# Designing a minibinder against the immunity protein Imm1

The target is the immunity protein Imm1 from Lentzea, or possibly one domain of it. The site spans an N-terminal helix, an exposed β-strand beside it and an acidic loop.

Target sequence: MSELAREFLMYVHTRANDRSAKRECWSYTRGEVTLTLGLGPGVGFALWTDGGSEWITSGGTNEDPVTYETDEETTEDFPAGCEHPIEVIIGVLERFVEHEDRSSDVRWASFRAASTRE

Starting binder, 64 residues: QRYEYQRLGGALFLFRVRERPPRRPLYKRERGRLYRLVPRIRYEIEIDGITISNTRFRPVEVPQ

Here is the predicted structure of the unmutated complex.
């Protein structure tokens, strides 16, 4: 991992400690995979897009859907149960950066029907 | 091609910057004022083979 990559991850960690942070999204793309992180105040989610299939973190803490600012729209709603402590979500990013793998340390659920995107 | 430096944490990052019109008119209301979100600005940087990006909008207040 390059020093520049380490500095970016340090920034993400700093962002995670900002309890006033608004909910917004950053995308990390390698090959056919895009990992989208929603980063909020002490919480976040991850969305894994792989060849038309979309998977979102599940079994988390939010009882109702949550709204984040996204790439293509000002806001988008994400399902109940998608949010986890931000440290868990940063771990998902670190796994992707280091191994190009979807983390097995968190549950994932299908987010959208893949057949409509082919 | 346009580029911008951004200081994130302890380092400077050089982002590729692209302005694109929104696919549809986008608005937000904040403290009773209406804003149109124009232009759509995508920020991208490649680090270790990973393209890192986000998109921001510049709000412009709508008169009346």
């Amino acid at each position: 991992m390059s020093e520049l990559a380490r500095e970016f991850l340090m920034y993400v960690h700093t962002r995670a400690n900002d309890r006033s942070a608004k909910r917004e999204c950053w995308s990390y793309t390698r090959g056919e995979v895009t990992l989208t992180l929603g980063l909020g105040p002490g919480v976040g989610f991850a969305l894994w897009t792989d060849g038309g299939s979309e998977w979102i973190t599940s079994g988390g803490t939010n009882e109702d859907p949550v709204t984040y600012e996204t790439d293509e729209e000002t806001t988008e709603d994400f399902p109940a149960g998608c949010e986890h402590p931000i440290e868990v979500i940063i771990g998902v990013l670190e796994r992707f950066v280091e191994h190009e793998d979807r983390s097995s340390d968190v549950r994932w659920a299908s987010f959208r029907a893949a057949s409509t995107r082919e | 091609q346009r580029y911008e430096y951004q200081r994130l944490g302890g380092a400077l990052f050089l982002f590729r910057v692209r302005e694109r019109p929104p696919r549809r008119p986008l608005y937000k209301r904040e403290r009773g004022r209406l804003y149109r979100l124009v232009p759509r600005i995508r920020y991208e940087i490649e680090i270790d083979g990973i393209t890192i990006s986000n998109t921001r909008f510049r709000p412009v207040e709508v008169p009346q």

The binder's fifth strand pairs with the target's strand at Ser27 and Thr29, while its nonpolar side chains meet the helix and its arginines reach the loop. All structures and outcomes here come from comparing computed complexes, and none is measured. Each variant carries one or more swaps in the binder and is judged against the template, the best design so far.

## 1. L8P/F13M

Binder Leu8, in strand 1, rests on the target's Phe8 and Tyr11. Phe13, in strand 2, covers the target's Leu4, Glu7 and Phe8. The variant ranks far lower, and no reliable complex emerges. Proline may distort the strand, and methionine gives up a flat ring against the helix, but the two effects cannot be separated.

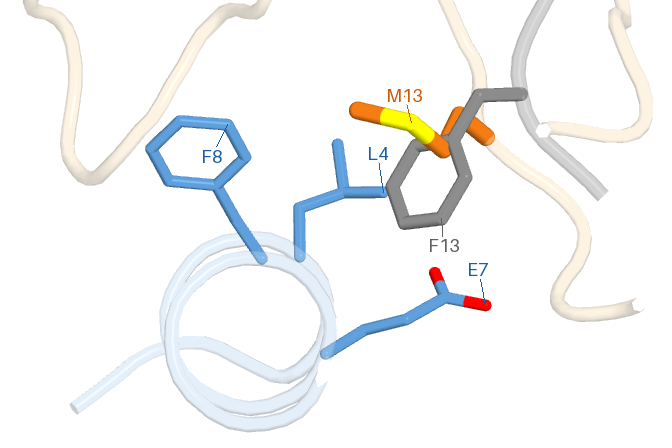
F13M beside target Leu4, Glu7 and Phe8, with the old side chain in gray, the new one in orange and target residues in blue. Only one of the repeated predictions is pictured each time, with dashes for its possible hydrogen bonds; a bond that most other predictions lack is treated as absent in the text.

## 2. F15Y/F57H

Binder Phe15, in strand 2, lies against the target's Trp26, and Phe57, in strand 5, against its Thr74. This pair is expected to reduce affinity sharply. The binder's placement becomes uncertain, so the new contacts are unknown. Both swaps make a ring more polar, which could be costly where it is shielded from water.

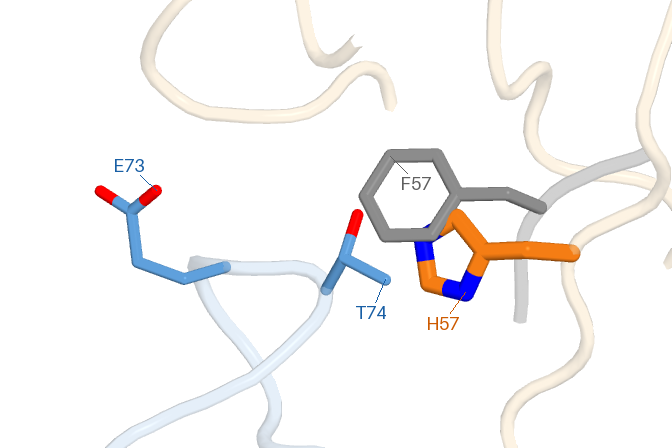
F57H near target Glu73 and Thr74, with the variant laid onto the template's pose.

## 3. L8V/I47D

Binder Leu8 touches the target's Phe8 and Tyr11, while Ile47, in strand 4, sits on its Leu4, Ala5 and Phe8. The result ranks much lower, without a dependable binding position. A carboxylate against this nonpolar patch is a plausible cause, although valine's shorter reach may contribute.

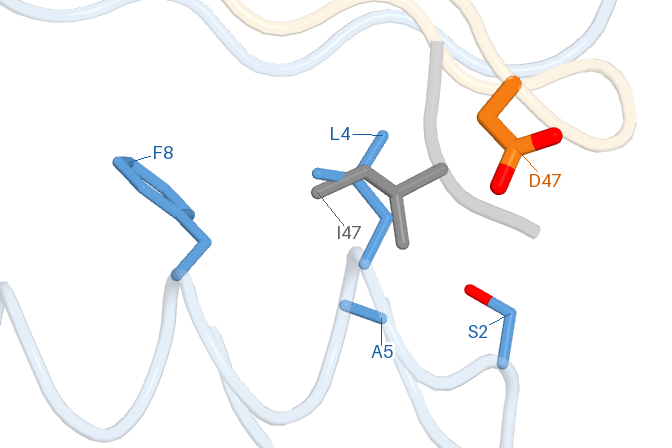
I47D with target Ser2, Leu4, Ala5 and Phe8.

## 4. L8M/S53E

Binder Leu8, against the target's Phe8 and Tyr11, changes along with Ser53, whose backbone hydrogen-bonds to that of target Ser27. Predicted affinity drops steeply, and no convincing complex forms. Glutamate can make the same backbone bond, so the old contacts offer no clear explanation. Its charge may suit this acidic target poorly, or methionine may fit less well.

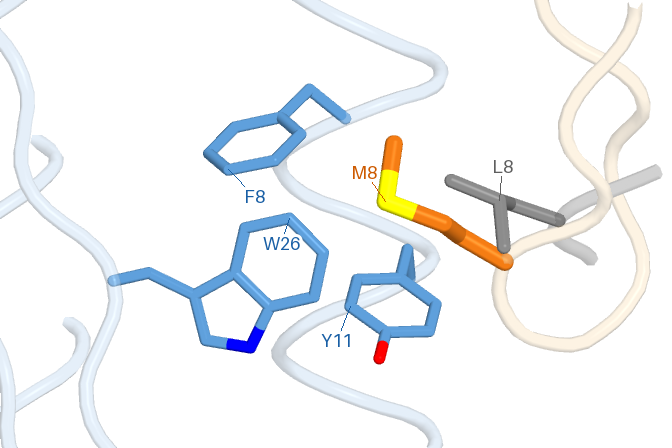
L8M with target Phe8, Tyr11 and Trp26.

## 5. L26E/F57Y

Binder Leu26, in strand 3, only grazes the target's Glu73 and Thr74, and Phe57 leans on that same threonine. The variant ranks higher and becomes the template.

Tyr57 keeps the packing and adds hydrogen bonds to the target backbone at Thr70, Glu73 and Thr74. Binder Glu26 packs and hydrogen-bonds with target Thr74, though it sits near the like charge of Glu73. Binder Arg24 and Arg40 lose their salt bridges to target Glu73 and Glu72, respectively. The new bonds to the loop may outweigh those costs, but neither swap can be credited alone.

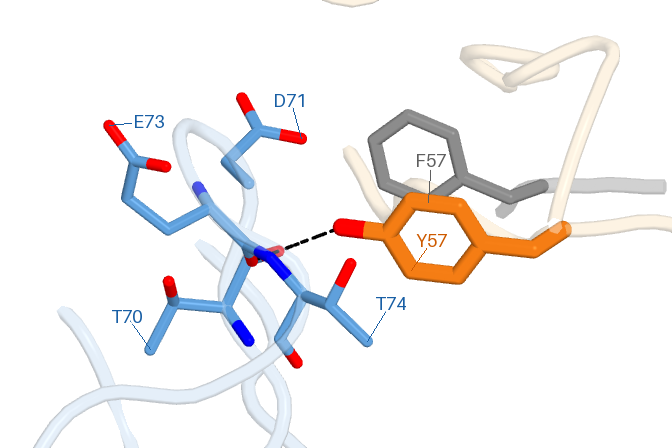
F57Y with target Thr70, Asp71, Glu73 and Thr74.

## 6. N54E

Binder Asn54, in strand 5, hydrogen-bonds to the backbone of target Cys25 and rests on target Trp26. This single swap is expected to reduce affinity greatly, leaving no trustworthy pose. Glutamate would bring a negative charge close to the target's Glu24 and up against the tryptophan ring, which is probably unfavorable.

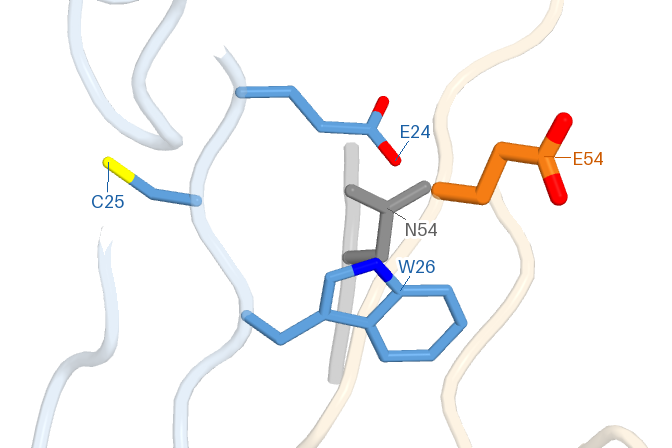
N54E near target Glu24, Cys25 and Trp26, superimposed on the template's pose.

## 7. R40V

Binder Arg40, in strand 4, hydrogen-bonds to the backbone of target Asp71 and Glu72 and lies along the latter. The variant falls far below the template.

Val40 makes no lasting contact, presumably because it is too short and has no side-chain donor. The helix contacts also rearrange. Binder Gly10 and Ala11 gain backbone hydrogen bonds to target Glu7, but Phe13 and Ile47 both lose target Phe8. A hold on the loop may help seat the whole binder.

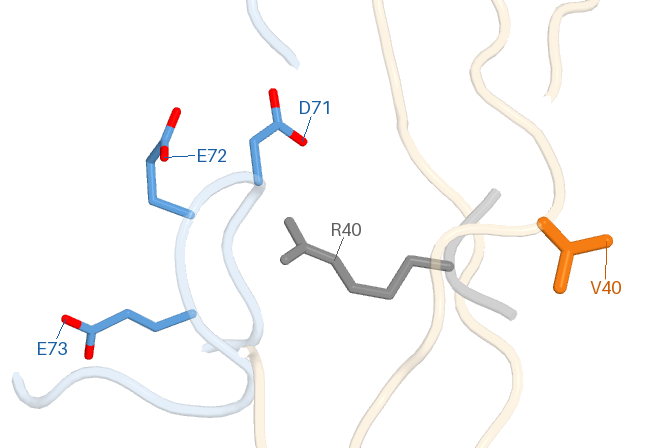
R40V with target Asp71, Glu72 and Glu73.

## 8. Q6H/N54P

Binder Gln6, in strand 1, has no regular partner on the target, whereas Asn54 engages the target's Cys25 and Trp26. Together the swaps rank far lower.

His6 remains out of contact. Pro54 still touches target Trp26, but the bond from position 54 to Cys25 is gone, the binder shifts, and its Phe15 leaves the tryptophan. Proline next to the paired stretch of strand is the likelier cause, since it restricts the backbone and cannot donate a hydrogen bond.

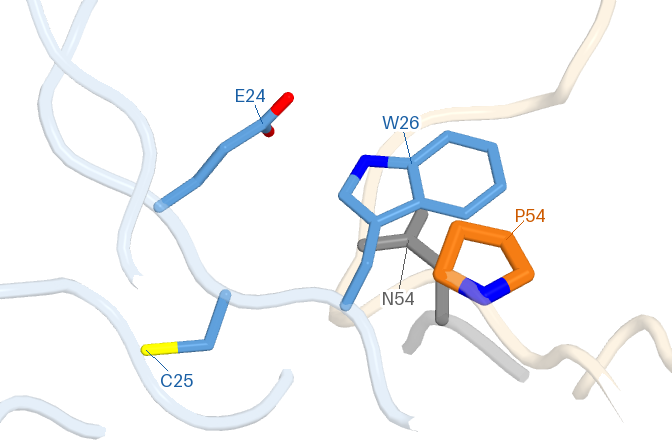
N54P with target Glu24, Cys25 and Trp26.

## 9. R40K/P59W

Binder Arg40 holds the target backbone at Asp71 and Glu72, while Pro59, in strand 5, makes no consistent contact. The pair is expected to enhance affinity, and both swaps enter the template.

Lys40 keeps the bond to the backbone of target Asp71, and Trp59 just brushes target Thr74. Binder Arg23 and Arg24 regain salt bridges with target Glu72 and Glu73. Tyr57 gains packing on target Glu69 but loses its bond to the Thr74 backbone. Lysine preserves the reach and charge that valine lacks, and the gain may reflect a better overall fit to the loop, from either swap or both.

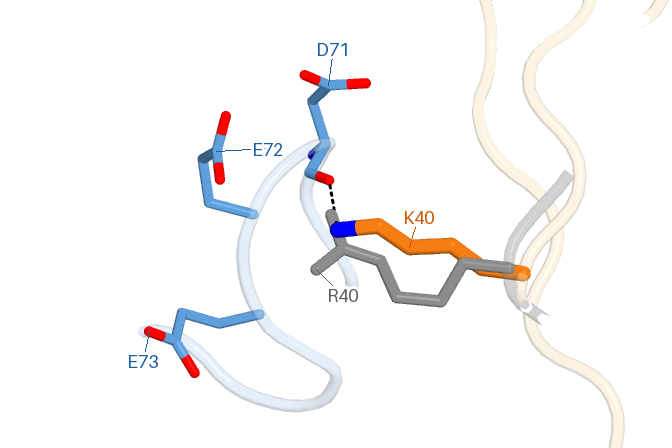
R40K with target Asp71, Glu72 and Glu73.

## 10. P39A

Binder Pro39 sits in strand 4 with no sustained target contact. Alanine here ranks higher and is carried forward.

Ala39 does not engage the target either. Binder Glu26 is no longer close to the like charge of target Glu73, while Arg23 loses its salt bridge to target Glu72. The benefit appears indirect, perhaps because removing proline relaxes the strand that presents Lys40 and Arg42 to the loop.

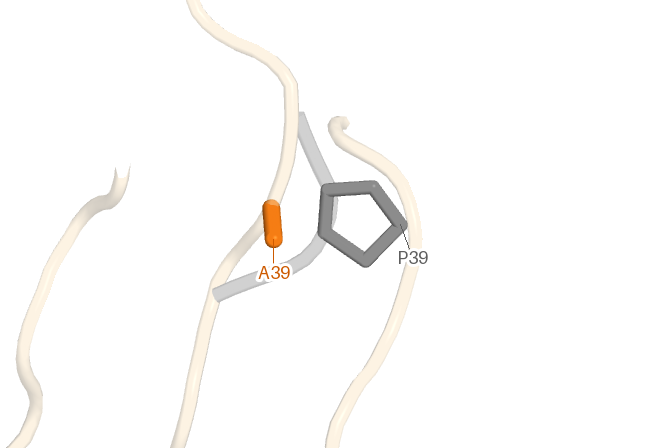
P39A, with no target residue near enough to be drawn.

## 11. L8M/Y57H

Binder Leu8 contacts the target's Phe8 and Tyr11. Tyr57 lies against the target's Glu69, Glu73 and Thr74 and hydrogen-bonds to its backbone at Thr70, Asp71 and Glu73. The variant is expected to reduce affinity.

Met8 touches target Trp26 instead of the helix, and binder Phe13 and Ile47 lose target Phe8. His57 bonds to target Glu69 and keeps Thr74, but gives up the backbone bonds. Both ends of the interface seem to loosen, so either swap could be responsible.

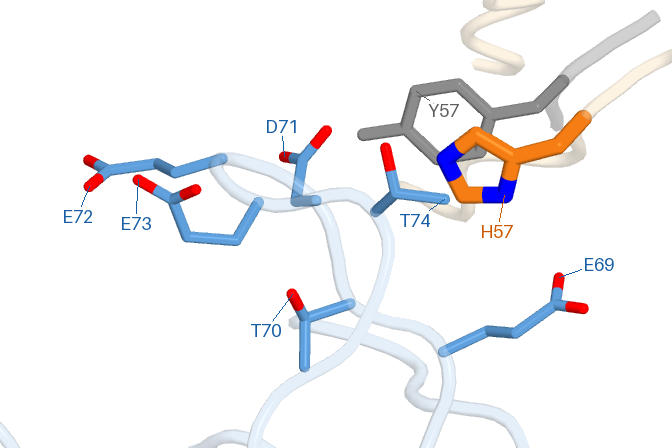
Y57H beside the target segment from Glu69 to Thr74.

## 12. T51Y/S53P

Binder Thr51 and Ser53 pair backbone to backbone with the target's Thr29 and Ser27. Changing both ranks far lower, and the binder finds no well-defined position. Proline lacks the amide hydrogen used in strand pairing, which makes it the natural suspect, though the bulk of tyrosine may also matter.

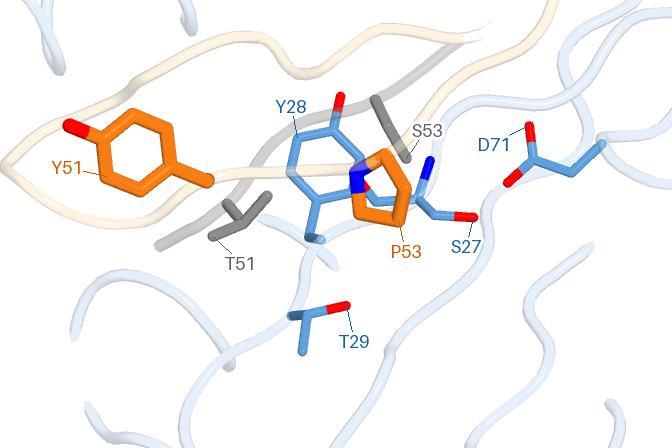
T51Y/S53P overlaid on the template's pose, with target Ser27, Tyr28, Thr29 and Asp71.

## 13. L37K

Binder Leu37, in strand 4, nestles against the target's Thr74. With lysine here, the design ranks lower.

Lys37 hydrogen-bonds to the backbone of target Glu73, and binder Lys40 gains a salt bridge with target Asp71. However, binder Glu26 and Tyr57 stop packing on target Thr74, and Arg24 loses its salt bridge to Glu73. Leucine probably organizes a cluster around the threonine that extra positive charge cannot replace.

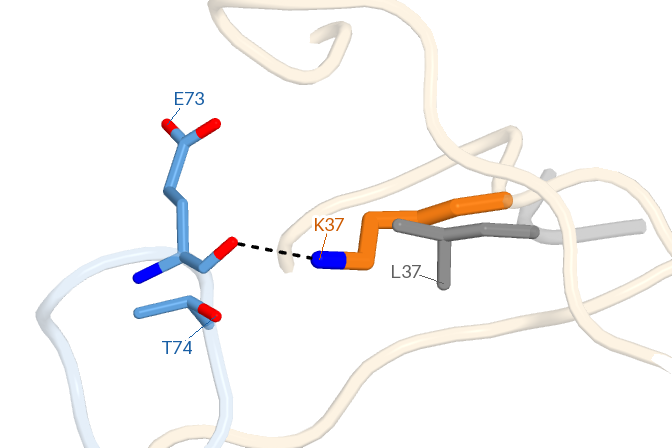
L37K with target Glu73 and Thr74.

## 14. L8R

Binder Leu8, on the target's Phe8 and Tyr11, now changes alone. The swap is expected to reduce affinity.

Arg8 still lies against both rings, and binder Arg56 gains a salt bridge with target Glu24, but Ile47 loses target Phe8. Leucine's compact, nonpolar shape seems to let its neighbors pack better, which is consistent with the lower ranking of every variant that replaces it.

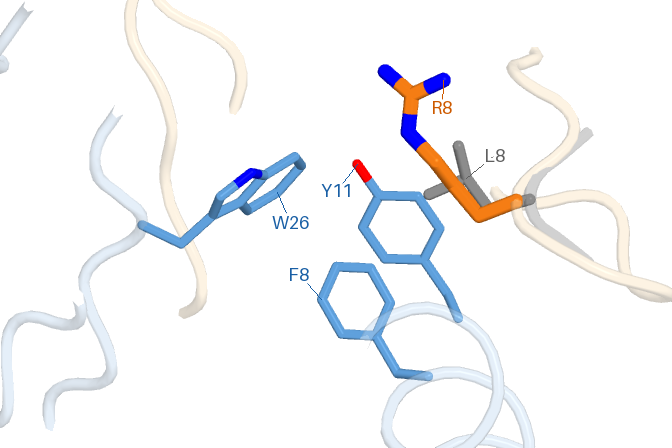
L8R with target Phe8, Tyr11 and Trp26.

## 15. R42H/Y57K

Binder Arg42, in strand 4, forms a salt bridge with target Asp71, and Tyr57 packs and hydrogen-bonds along the same loop. This combination ranks below the template.

His42 has no stable contact, and Lys57 only skims the target's Thr70 and Glu72. Binder Glu26 and Leu37 also come away from target Thr74. Losing the salt bridge, the ring or both likely explains the decline.

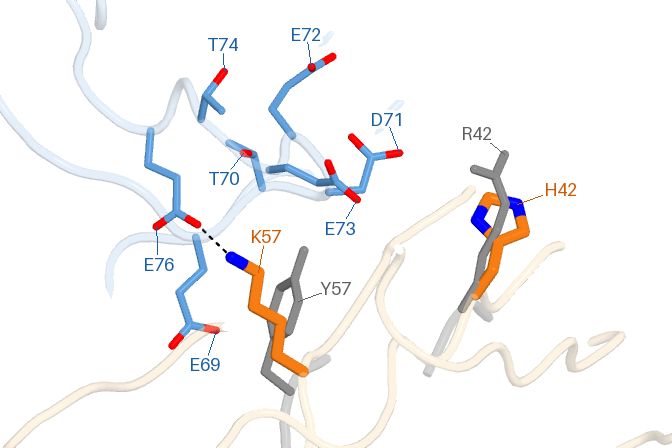
R42H/Y57K with the target segment from Glu69 to Thr74 and nearby Glu76.

## 16. R18E/N54F

Binder Arg18, in strand 2, has no persistent target contact, while Asn54 meets the target's Cys25 backbone and Trp26. The ranking is essentially unchanged, and the template stays.

Glu18 remains out of contact. Phe54 lies on target Trp26 without the Cys25 bond, binder Phe15 leaves that tryptophan, and Arg56 gains a salt bridge with target Glu24. One ring may simply substitute for another. The Cys25 bond looks dispensable, so its loss alone is unlikely to explain the results with glutamate and proline.

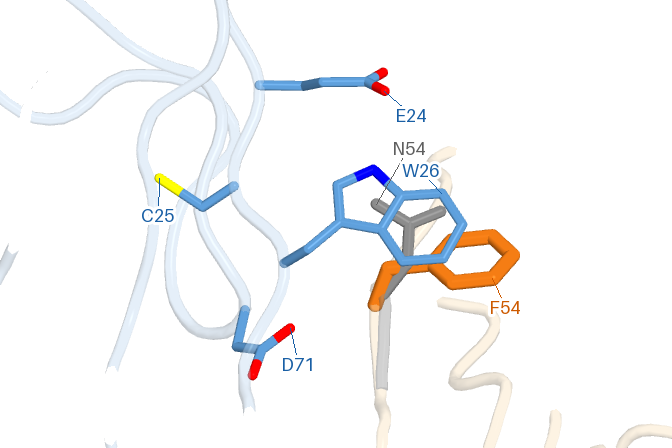
N54F with target Glu24, Cys25, Trp26 and Asp71.

## 17. N54Q/Y57F

Binder Asn54 touches the target's Cys25 and Trp26, and Tyr57 combines packing on the loop with hydrogen bonds to its backbone. Predicted affinity stays about level, and neither swap is kept.

Gln54 stays on target Trp26 and hydrogen-bonds to Glu24. Phe57 retains the packing on target Glu69, Glu73 and Thr74 without tyrosine's hydrogen bonds. The ring may therefore matter more than the hydroxyl, unless glutamine is masking a loss.

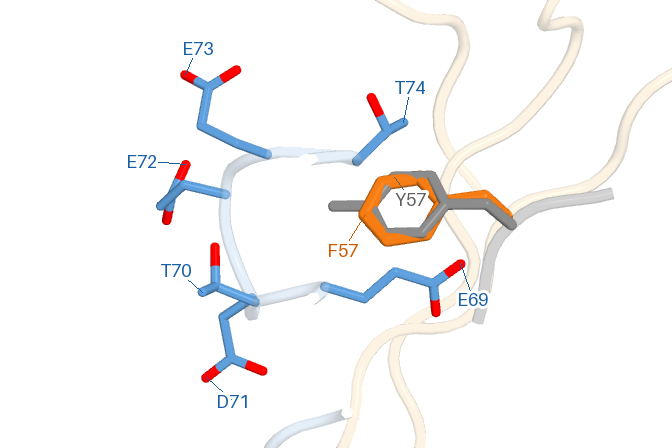
Y57F beside the target segment from Glu69 to Thr74.

## 18. L12R/I52M

Binder Leu12, in strand 2, makes glancing contact with target Leu4. Ile52, in strand 5, fits among the target's Phe8, Trp26 and Tyr28. The variant ranks lower.

Arg12 has no steady partner. Met52 keeps the aromatic contacts and also reaches target Leu4, but binder Leu8 and Phe13 lose target Phe8, and Ile47 loses target Ala5. The longer methionine may displace its neighbors, though arginine could play a part.

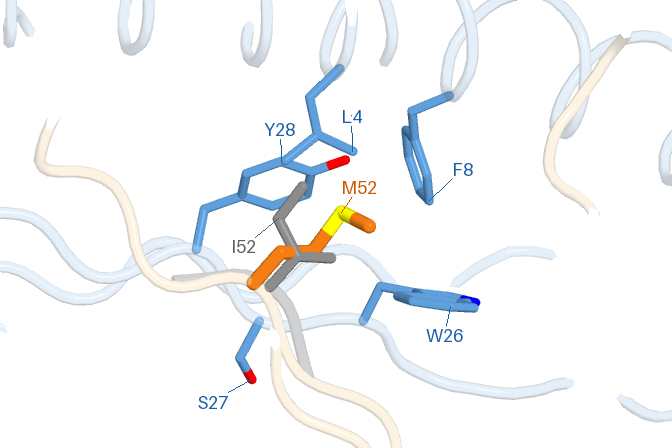
I52M with target Leu4, Phe8, Trp26, Ser27 and Tyr28.

## 19. R42N/I52F

Binder Arg42 pairs with target Asp71, and Ile52 rests against the target's Phe8, Trp26 and Tyr28. A large reduction in affinity is expected, and the complex is too uncertain to reveal new contacts. Asparagine cannot form the salt bridge, and phenylalanine may crowd the aromatic patch, so either could account for the drop.

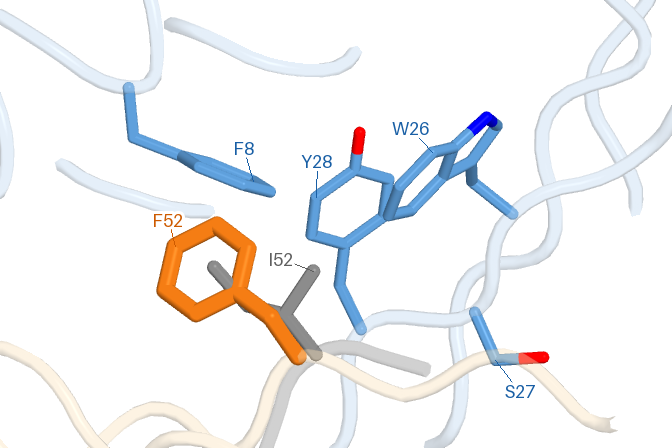
I52F with target Phe8, Trp26, Ser27 and Tyr28.

## The final design

The best design is variant 10, which carries L26E/P39A/R40K/F57Y/P59W. It ranks far higher than the starting binder, and its interface is predicted with confidence.

Final sequence: QRYEYQRLGGALFLFRVRERPPRRPEYKRERGRLYRLVAKIRYEIEIDGITISNTRYRWVEVPQ

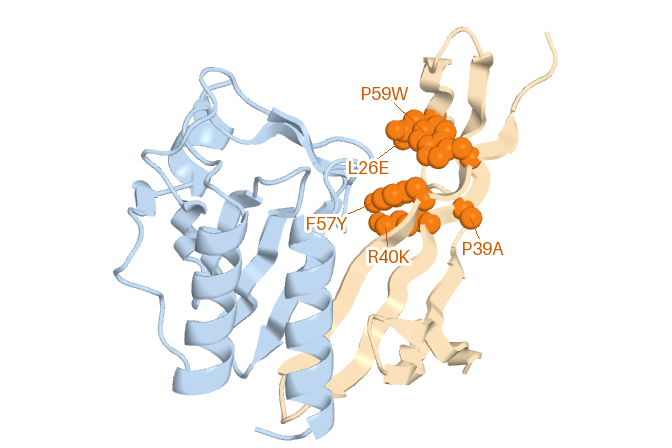
The final complex, with the target in pale blue, the binder in pale orange and the side chains that differ from the start as orange spheres.

## What this target wants

The predictions favor a nonpolar core over the target's Leu4, Phe8, Tyr11, Trp26 and Tyr28. The binder supplies it with aliphatic Leu8, Ile47, Ile50 and Ile52 and aromatic Phe13 and Phe15. Variants that alter this core all rank lower, although only position 8 is tested alone.

They also favor an unbroken strand, with binder positions 51 and 53 paired to target Thr29 and Ser27. At position 54, against target Trp26, asparagine, glutamine and phenylalanine all appear acceptable.

At the acidic loop, the preferred designs offer long basic side chains at binder positions 40 and 42, supported by Arg23 and Arg24. They surround target Thr74 with Leu37 and a tyrosine or phenylalanine at 57, joined in the best design by Glu26 and Trp59. Alanine is favored over proline at 39, even without a target contact.

The predictions argue against proline in or beside the paired stretch, charge in the core, glutamate at 54 and a short nonpolar residue at 40. Despite the loop's acidity, lysine at 37 or 57 appears only in lower-ranking designs, so positive charge is best placed where it leaves the packing around target Thr74 intact.